Mutational analysis of a helical minibinder against a DUF4440 protein

The starting design is a 73-residue minibinder whose two helices lie mainly against loops of its target, a DUF4440 domain-containing protein from an Actinomycetes bacterium. All structures and binding effects described here come from computational prediction, not from experiments.

Target sequence: MISKLEVQKAAAEIVAAFGSHNSDQYFSAFDPQATFIFHNTNTVLRNRFEYEKLWKVWESEGFHVISCESTQPLIQIISSEVAIFTHHVATQSTFGFGSTVTQERETIIFRLVNQKLLGIHEHLSLNPNFLS

Starting design: DRLEEAEARLRREGRRRYDRIKAEAKRDIRRLPELSGGDPAEYQRLFYQASQNFFRRQRRLIREFQRRLEALQ

The two are predicted to dock like this:
């Protein structure tokens, strides 16, 4: 049975890995069959491998995450194995010539798999003030 | 050396252009409440247009920067 504290810890690990641009740790937090919706892609990413490929394209263009700040967490325990995590994120990133902070809202659905909470879905949307 | 200096100039130019793109997007977004006239559907439509325009300009700048950086190599 999962707890809000366990979900909070799993989410914090994702935020820390993403914020330090630790690609291996970041992607290891997601199930291989996880799906992703981002506002700057035309289609749903159908599994983790599709996201990993896109990430490598971004890196080849100079993409780098400088920091990620998570605020206003909300946790819903849906079952003994499933939880919904939402939060506001402020992500500072660059493509090698300048940086910007983007204000977004993110939903991560977690599932307990072999005693580890893994992200199985991520949805990222822009705040109206996404450029700070 | 000359390569380092040329690269630094390229990065500074890219930064100035990116700052301009961001500033223009921020101004466009600030006008949306007025332009939408209090209609939430119109606000959402205009916001989508403004955000997509920003990301299109960002991607174009990134591609140009990468091409010019490679040309220095």
């Amino acid at each position: 049975m999962i707890s809000k504290l366990e979900v909070q810890k799993a989410a914090a690990e994702i935020v820390a890995a993403f914020g330090s641009h630790n690609s291996d740790q970041y992607f290891s937090a997601f199930d291989p069959q996880a799906t992703f919706i981002f506002h700057n892609t035309n289609t749903v990413l159908r599994n983790r491998f599709e996201y990993e490929k896109l990430w490598k394209v971004w890196e080849s263009e100079g993409f780098h995450v400088i920091s990620c700040e998570s605020t206003q967490p909300l946790i819903q325990i849906i079952s003994s194995e499933v939880a919904i995590f939402t939060h506001h994120v402020a992500t500072q990133s660059t493509f090698g010539f300048g940086s910007t902070v983007t204000q977004e809202r993110e939903t991560i659905i977690f599932r307990l798999v072999n005693q580890k909470l893994l992200g199985i879905h991520e949805h990222l949307s822009l705040n109206p003030n996404f450029l700070s | 050396d000359r390569l380092e200096e040329a690269e630094a100039r390229l990065r500074r130019e890219g930064r100035r252009r990116y700052d301009r793109i961001k500033a223009e997007a921020k101004r466009d977004i600030r006008r949306l409440p007025e332009l939408s006239g209090g209609d939430p559907a119109e606000y959402q439509r205009l916001f989508y247009q403004a955000s997509q325009n920003f990301f299109r300009r960002q991607r174009r700048l990134i591609r140009e920067f990468q091409r010019r950086l490679e040309a220095l190599q």

Binder Y18, L61, I62 and F65 gather around target F97, while binder I29, F47, S51, F54 and F55 surround target F130. Binder R11, R15, K22, K26 and Q66 form hydrogen bonds to the target backbone. Each step mutates the template, the best design so far, and is compared with it.

The first step is K26→F, replacing a lysine that rests against target L131 and S132 and hydrogen-bonds to the S132 backbone. The variant underperforms in silico. F26 finds no lasting contact, and binder K22 loses its hydrogen bond to the target S99 backbone. The ring apparently offers nothing to replace these polar anchors.

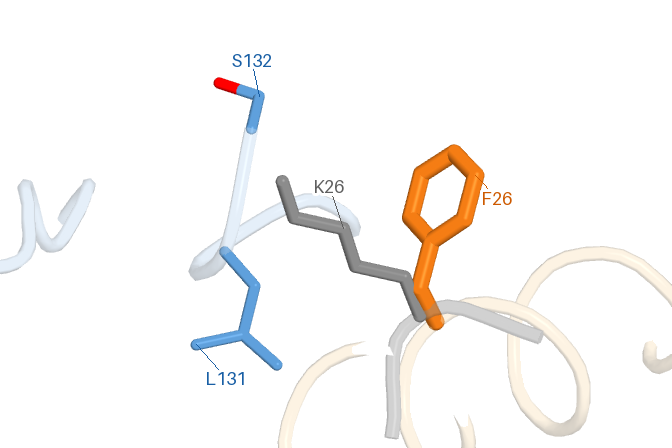
K26→F near target L131 and S132, with the old side chain gray, the new one orange and target residues blue. Each close-up shows one of several predicted models, with close polar atoms joined by dashes; some don't hold up in repeat predictions, and the text doesn't count them.

Step 2, I29→M + I62→T, alters isoleucines that touch target F130 and target E61, F95 and F97, respectively. The pair is predicted to diminish binding. M29 keeps F130 and binder Q58 gains F95, but T62 loses E61. A polar hydroxyl may fit poorly between phenylalanines, although the methionine could also be responsible.

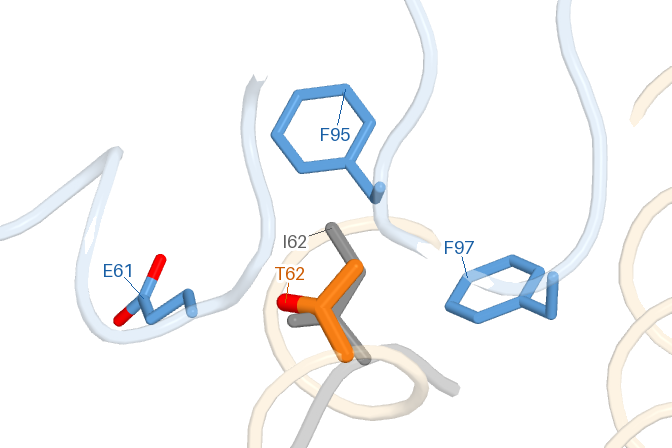
I62→T with target E61, F95 and F97.

In step 3, K26→L + L61→Q changes the same lysine and a leucine lying against target F97. The predicted effect is deleterious. L26 holds only target L131 and Q61 still reaches F97. Binder K22 and F65 gain target L131 and G96, respectively, but the K22–S99 bond disappears. Lost hydrogen bonds and a polar amide beside F97 are both plausible costs.

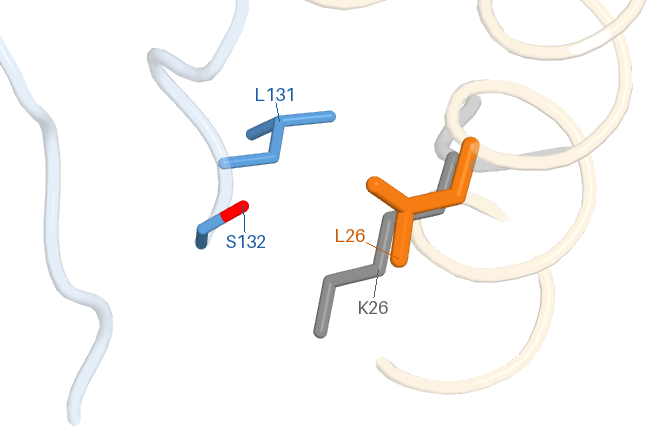
K26→L with target L131 and S132.

Step 4 tests K26→N alone at the contact with target L131 and S132. It underperforms the template in silico. N26 only grazes L131, and the K22–S99 bond is again absent. Asparagine is probably too short to reproduce the lysine's interactions.

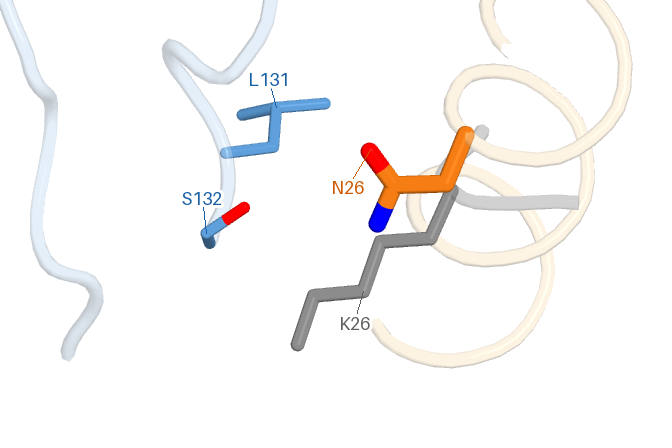
K26→N with target L131 and S132.

Step 5 combines K26→N + Q58→R + I62→L. Q58 lightly touches target F95, and I62 lies against target E61, F95 and F97. Binding is predicted to weaken. R58 brushes target T100, and L62 keeps only the phenylalanines. Binder Y18 gains a hydrogen bond to T100, K22 a contact with L131 and R59 a salt bridge with E61, but these seem not to offset the lost bonds to S99 and S132.

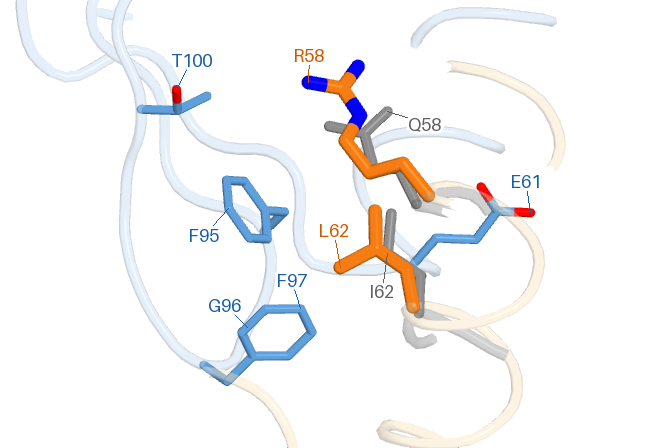
I62→L and Q58→R with target E61, F95, G96, F97 and T100.

Step 6 is A25→V + K26→N + Q66→N. Beside the lysine, A25 only skims target L131, while Q66 touches target E61 and hydrogen-bonds to its backbone. This variant outperforms the template in silico and replaces it. V25 now sits against L131, N66 preserves the E61 interactions, binder F55 gains target N40, and the K22–S99 bond survives. Since K26→N alone was unfavorable, the gain probably involves one or both of its partners, perhaps through valine's larger nonpolar surface.

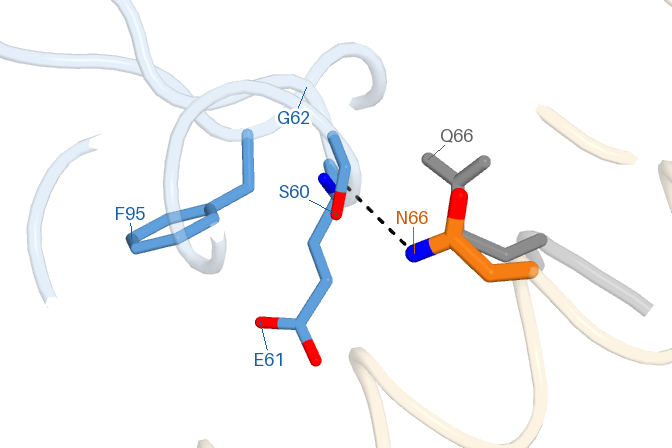
Q66→N with target S60, E61, G62 and F95.

In step 7, Y43→W + I62→V modifies a tyrosine in marginal contact with target P128 and the isoleucine against target E61, F95 and F97. The pair is predicted to boost binding and is carried forward. W43 settles against P128, V62 retains the isoleucine's partners, and binder R15 and K22 gain target G98 and T100, respectively. A broad indole is a good match for a proline ring, though neither mutation is tested separately.

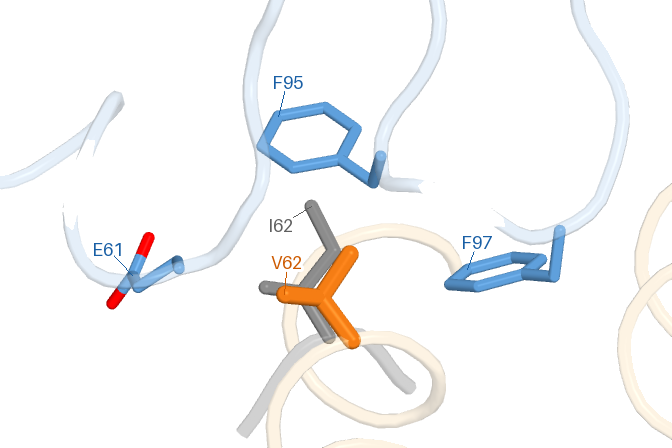
I62→V with target E61, F95 and F97.

Step 8 introduces N26→Q + Q49→E + F65→V. N26 grazes target L131, Q49 has no persistent target partner, and F65 rests against target F97. The model predicts a strongly deleterious effect. Q26 meets L131, E49 stays unengaged, and V65 still touches F97, as binder R11 and R15 now do. However, binder Y18 and K22 lose target T100, and the K22–S99 bond breaks. Removing the large ring may let this target loop shift.

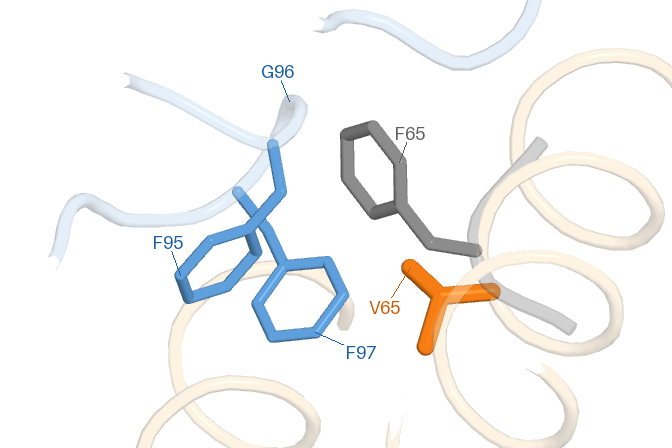
F65→V with target F95, G96 and F97.

Step 9 is Y18→L, at a residue lying against target F97 and T100. The mutation is predicted to be beneficial, and the variant becomes the template. L18 contacts target G98 instead, while binder K22 loses T100 and binder V62 and N66 no longer press against target E61. The contacts do not explain the gain, although a compact nonpolar side chain may fit the loop more easily.

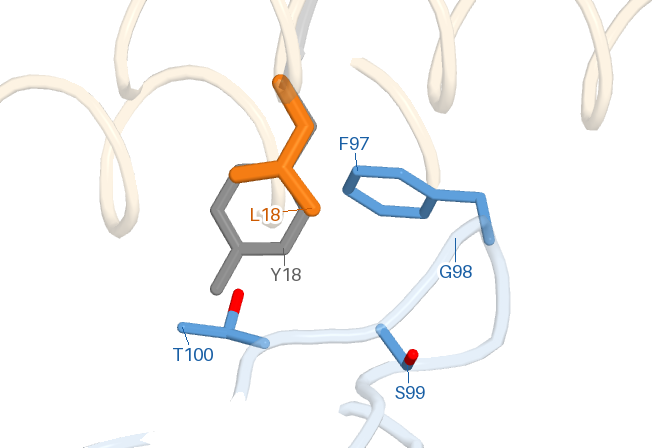
Y18→L with target F97, G98, S99 and T100.

Step 10, I29→T + F54→L, changes two residues touching target F130, with F54 also reaching target L131. Predicted binding drops sharply. L54 keeps both partners, but T29 scarcely reaches F130, and binder S51 and F55 lose it. Binder L18 also moves from target G98 to F97. The smaller side chains probably loosen the hydrophobic enclosure around F130.

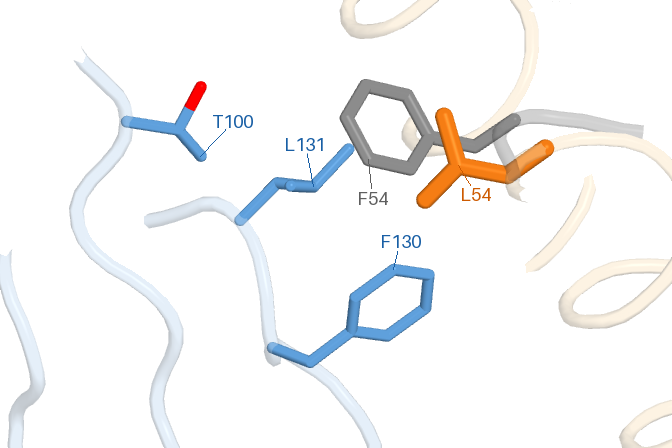
F54→L with target T100, F130 and L131.

In step 11, G14→I + L18→S replaces a glycine that skims target F97 and the leucine against target G98. The combination underperforms in silico. I14, S18 and binder R15 all contact F97, and binder K22 hydrogen-bonds to target T100, but binder L61 loses F97. Either the branched isoleucine displaces that ring or serine supplies too little nonpolar surface, or perhaps both.

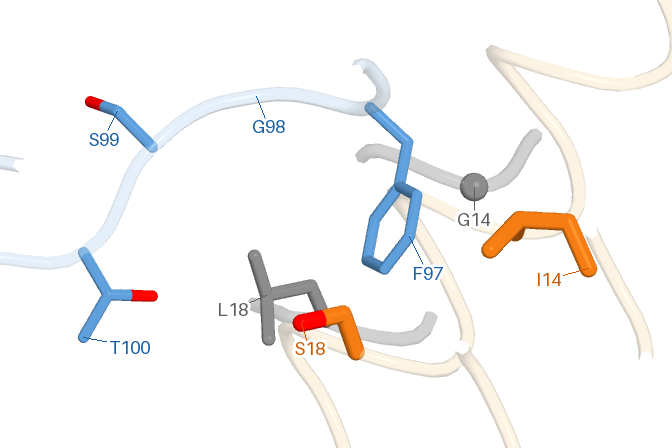
L18→S and G14→I with target F97, G98, S99 and T100.

Step 12 is K22→P + F47→V. K22 hydrogen-bonds to the target S99 backbone, and F47 spans target L126, P128 and F130. The pair is predicted to be severely deleterious, and the model cannot place the binder reliably. Proline likely disrupts the first helix while removing the hydrogen bond, and valine has much less reach than phenylalanine.

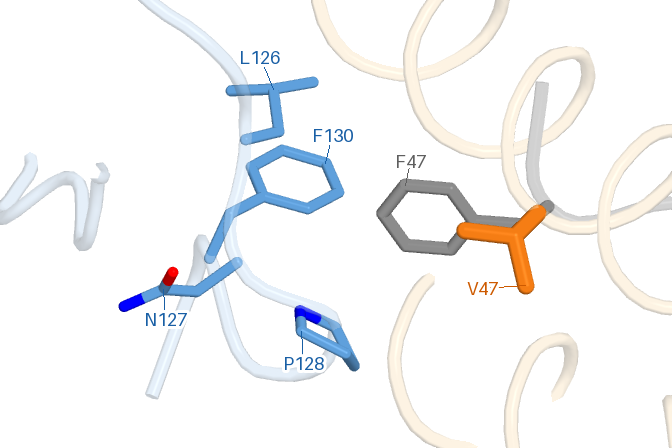
F47→V, overlaid on the template's pose, with target L126, N127, P128 and F130.

Step 13 applies G14→M to the glycine at the edge of target F97. The predicted effect is neutral, and the template is unchanged. M14 contacts F97, binder L18 shifts from G98 to F97, and binder K22 and N66 regain target T100 and E61, respectively. There seems to be room for a flexible side chain here, but no advantage in filling it.

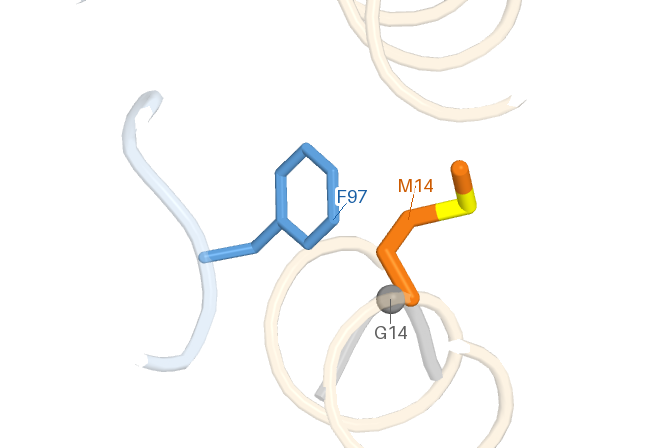
G14→M with target F97.

Step 14, L18→Q + F54→A + F65→H, changes the residues against target G98, target F130 and L131, and target F97, respectively. It underperforms greatly in silico and yields no dependable binding arrangement. Stripping hydrophobic surface from both phenylalanine sites at once is a likely cause.

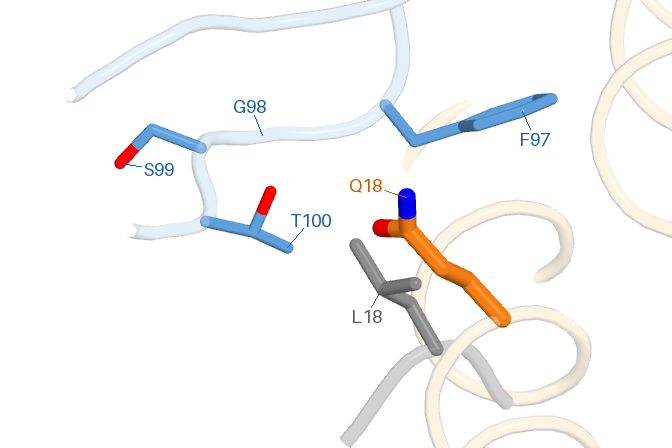
L18→Q with target F97, G98, S99 and T100.

In step 15, L18→A + F65→Y again alters the contacts with target G98 and F97. The pair is predicted to diminish binding considerably. Y65 keeps F97, A18 only brushes it, and the K22–S99 bond is lost. Alanine may leave the loop unsupported, though the added tyrosine hydroxyl could also contribute.

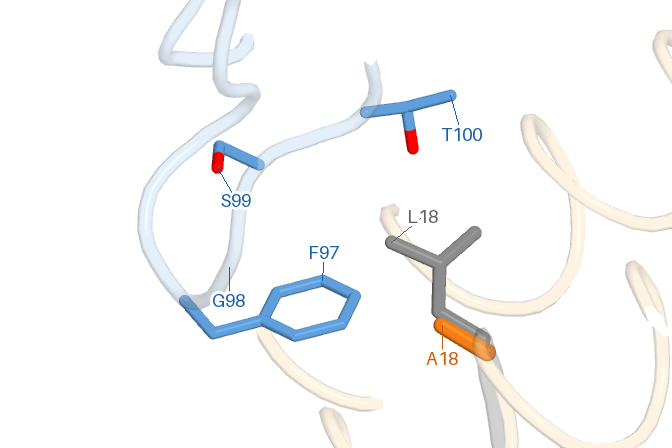
L18→A with target F97, G98, S99 and T100.

Step 16 makes R11→Q + G14→D + S51→G. R11 hydrogen-bonds to the target G96 backbone, G14 borders target F97, and S51 touches target F130. A large loss of binding is predicted, with the binder's position left uncertain. Shortening the hydrogen-bond donor, placing a charge beside F97 and adding a helix-weakening glycine could each be costly.

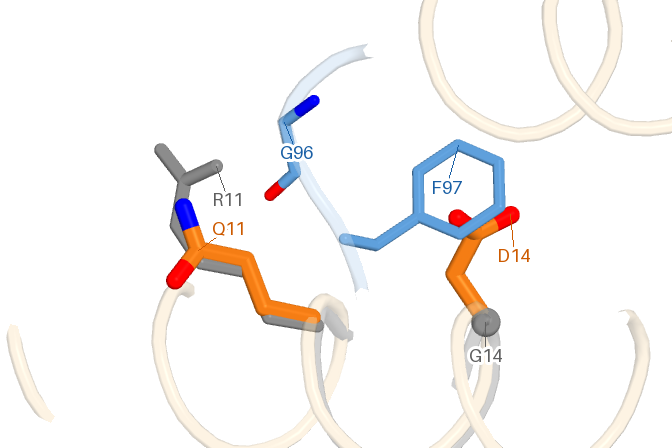
R11→Q and G14→D, overlaid on the template's pose, with target G96 and F97.

Step 17 is R11→F + N26→Y + F55→Q. In the current template, R11 and N26 hydrogen-bond to the backbones of target G96 and L131, respectively, and F55 lies against target H39, L126 and F130. The variant falls far below the template in silico, and no trustworthy complex emerges. Rings replace polar anchors while an amide replaces a hydrophobic contact, which probably mismatches all these sites.

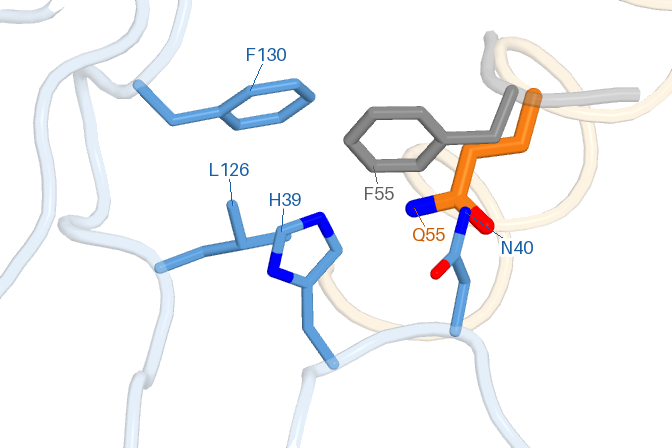
F55→Q, overlaid on the template's pose, with target H39, N40, L126 and F130.

In step 18, K22→S + N26→W + F47→Y changes the backbone anchors to target S99 and L131 and the ring against target L126, P128 and F130. The predicted effect is strongly deleterious, and the binding geometry is unresolved. Serine may be too short, tryptophan too bulky, or the tyrosine hydroxyl unwelcome in a nonpolar patch.

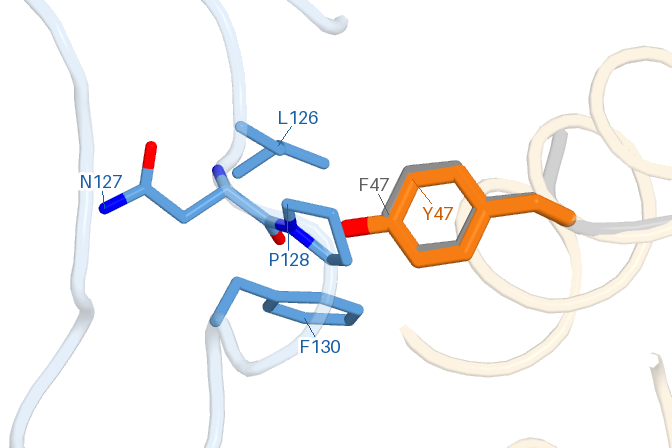
F47→Y, overlaid on the template's pose, with target L126, N127, P128 and F130.

Step 19, R11→T + F55→I + L61→I, replaces the anchor to target G96, the ring against target H39, L126 and F130, and the leucine on target F97. Predicted binding is greatly diminished. T11 touches F97 but lacks the hydrogen bond, I61 keeps F97, and binder L18 shifts there from G98. I55 reaches only target N40, suggesting that hydrophobicity without the ring's size and shape is insufficient.

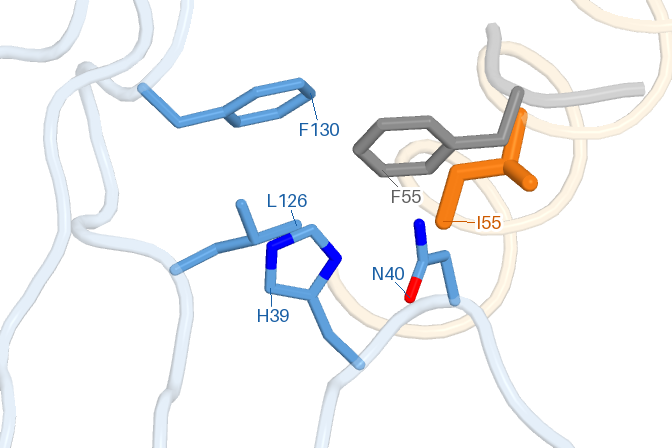
F55→I with target H39, N40, L126 and F130.

The best design is the template from step 9, carrying Y18→L + A25→V + K26→N + Y43→W + I62→V + Q66→N. It far outperforms the starting design in silico, and its interface is predicted with confidence.

Final design: DRLEEAEARLRREGRRRLDRIKAEVNRDIRRLPELSGGDPAEWQRLFYQASQNFFRRQRRLVREFNRRLEALQ

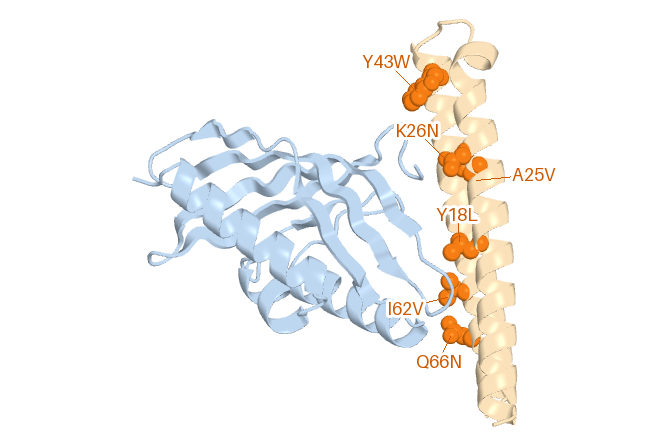
The final complex, with the target pale blue, the binder pale orange and side chains that differ from the start as orange spheres.

The predictions favor a binder that encloses two target phenylalanines in nonpolar side chains. Around target F130, they favor phenylalanines at binder positions 47, 54 and 55 together with I29 and S51, extended by V25 against target L131 and W43 against target P128. Around target F97, they favor binder L61, V62 and F65, with L18 beside target G98. Leucine is preferred to tyrosine at position 18, while methionine at position 14 adds no predicted benefit.

Polar side chains secure the target backbone: binder R11 to G96, K22 to S99, N26 to L131 and N66 to E61. The asparagine at position 26 appears in a favored design only alongside V25 and N66. The predictions argue against shrinking the binder's interface phenylalanines or making them polar, placing small or polar residues at position 18, exchanging the anchors for aromatic rings, and introducing proline or glycine into the helices. Most of these cautions rest on combined mutations, so the cost of each change alone remains uncertain.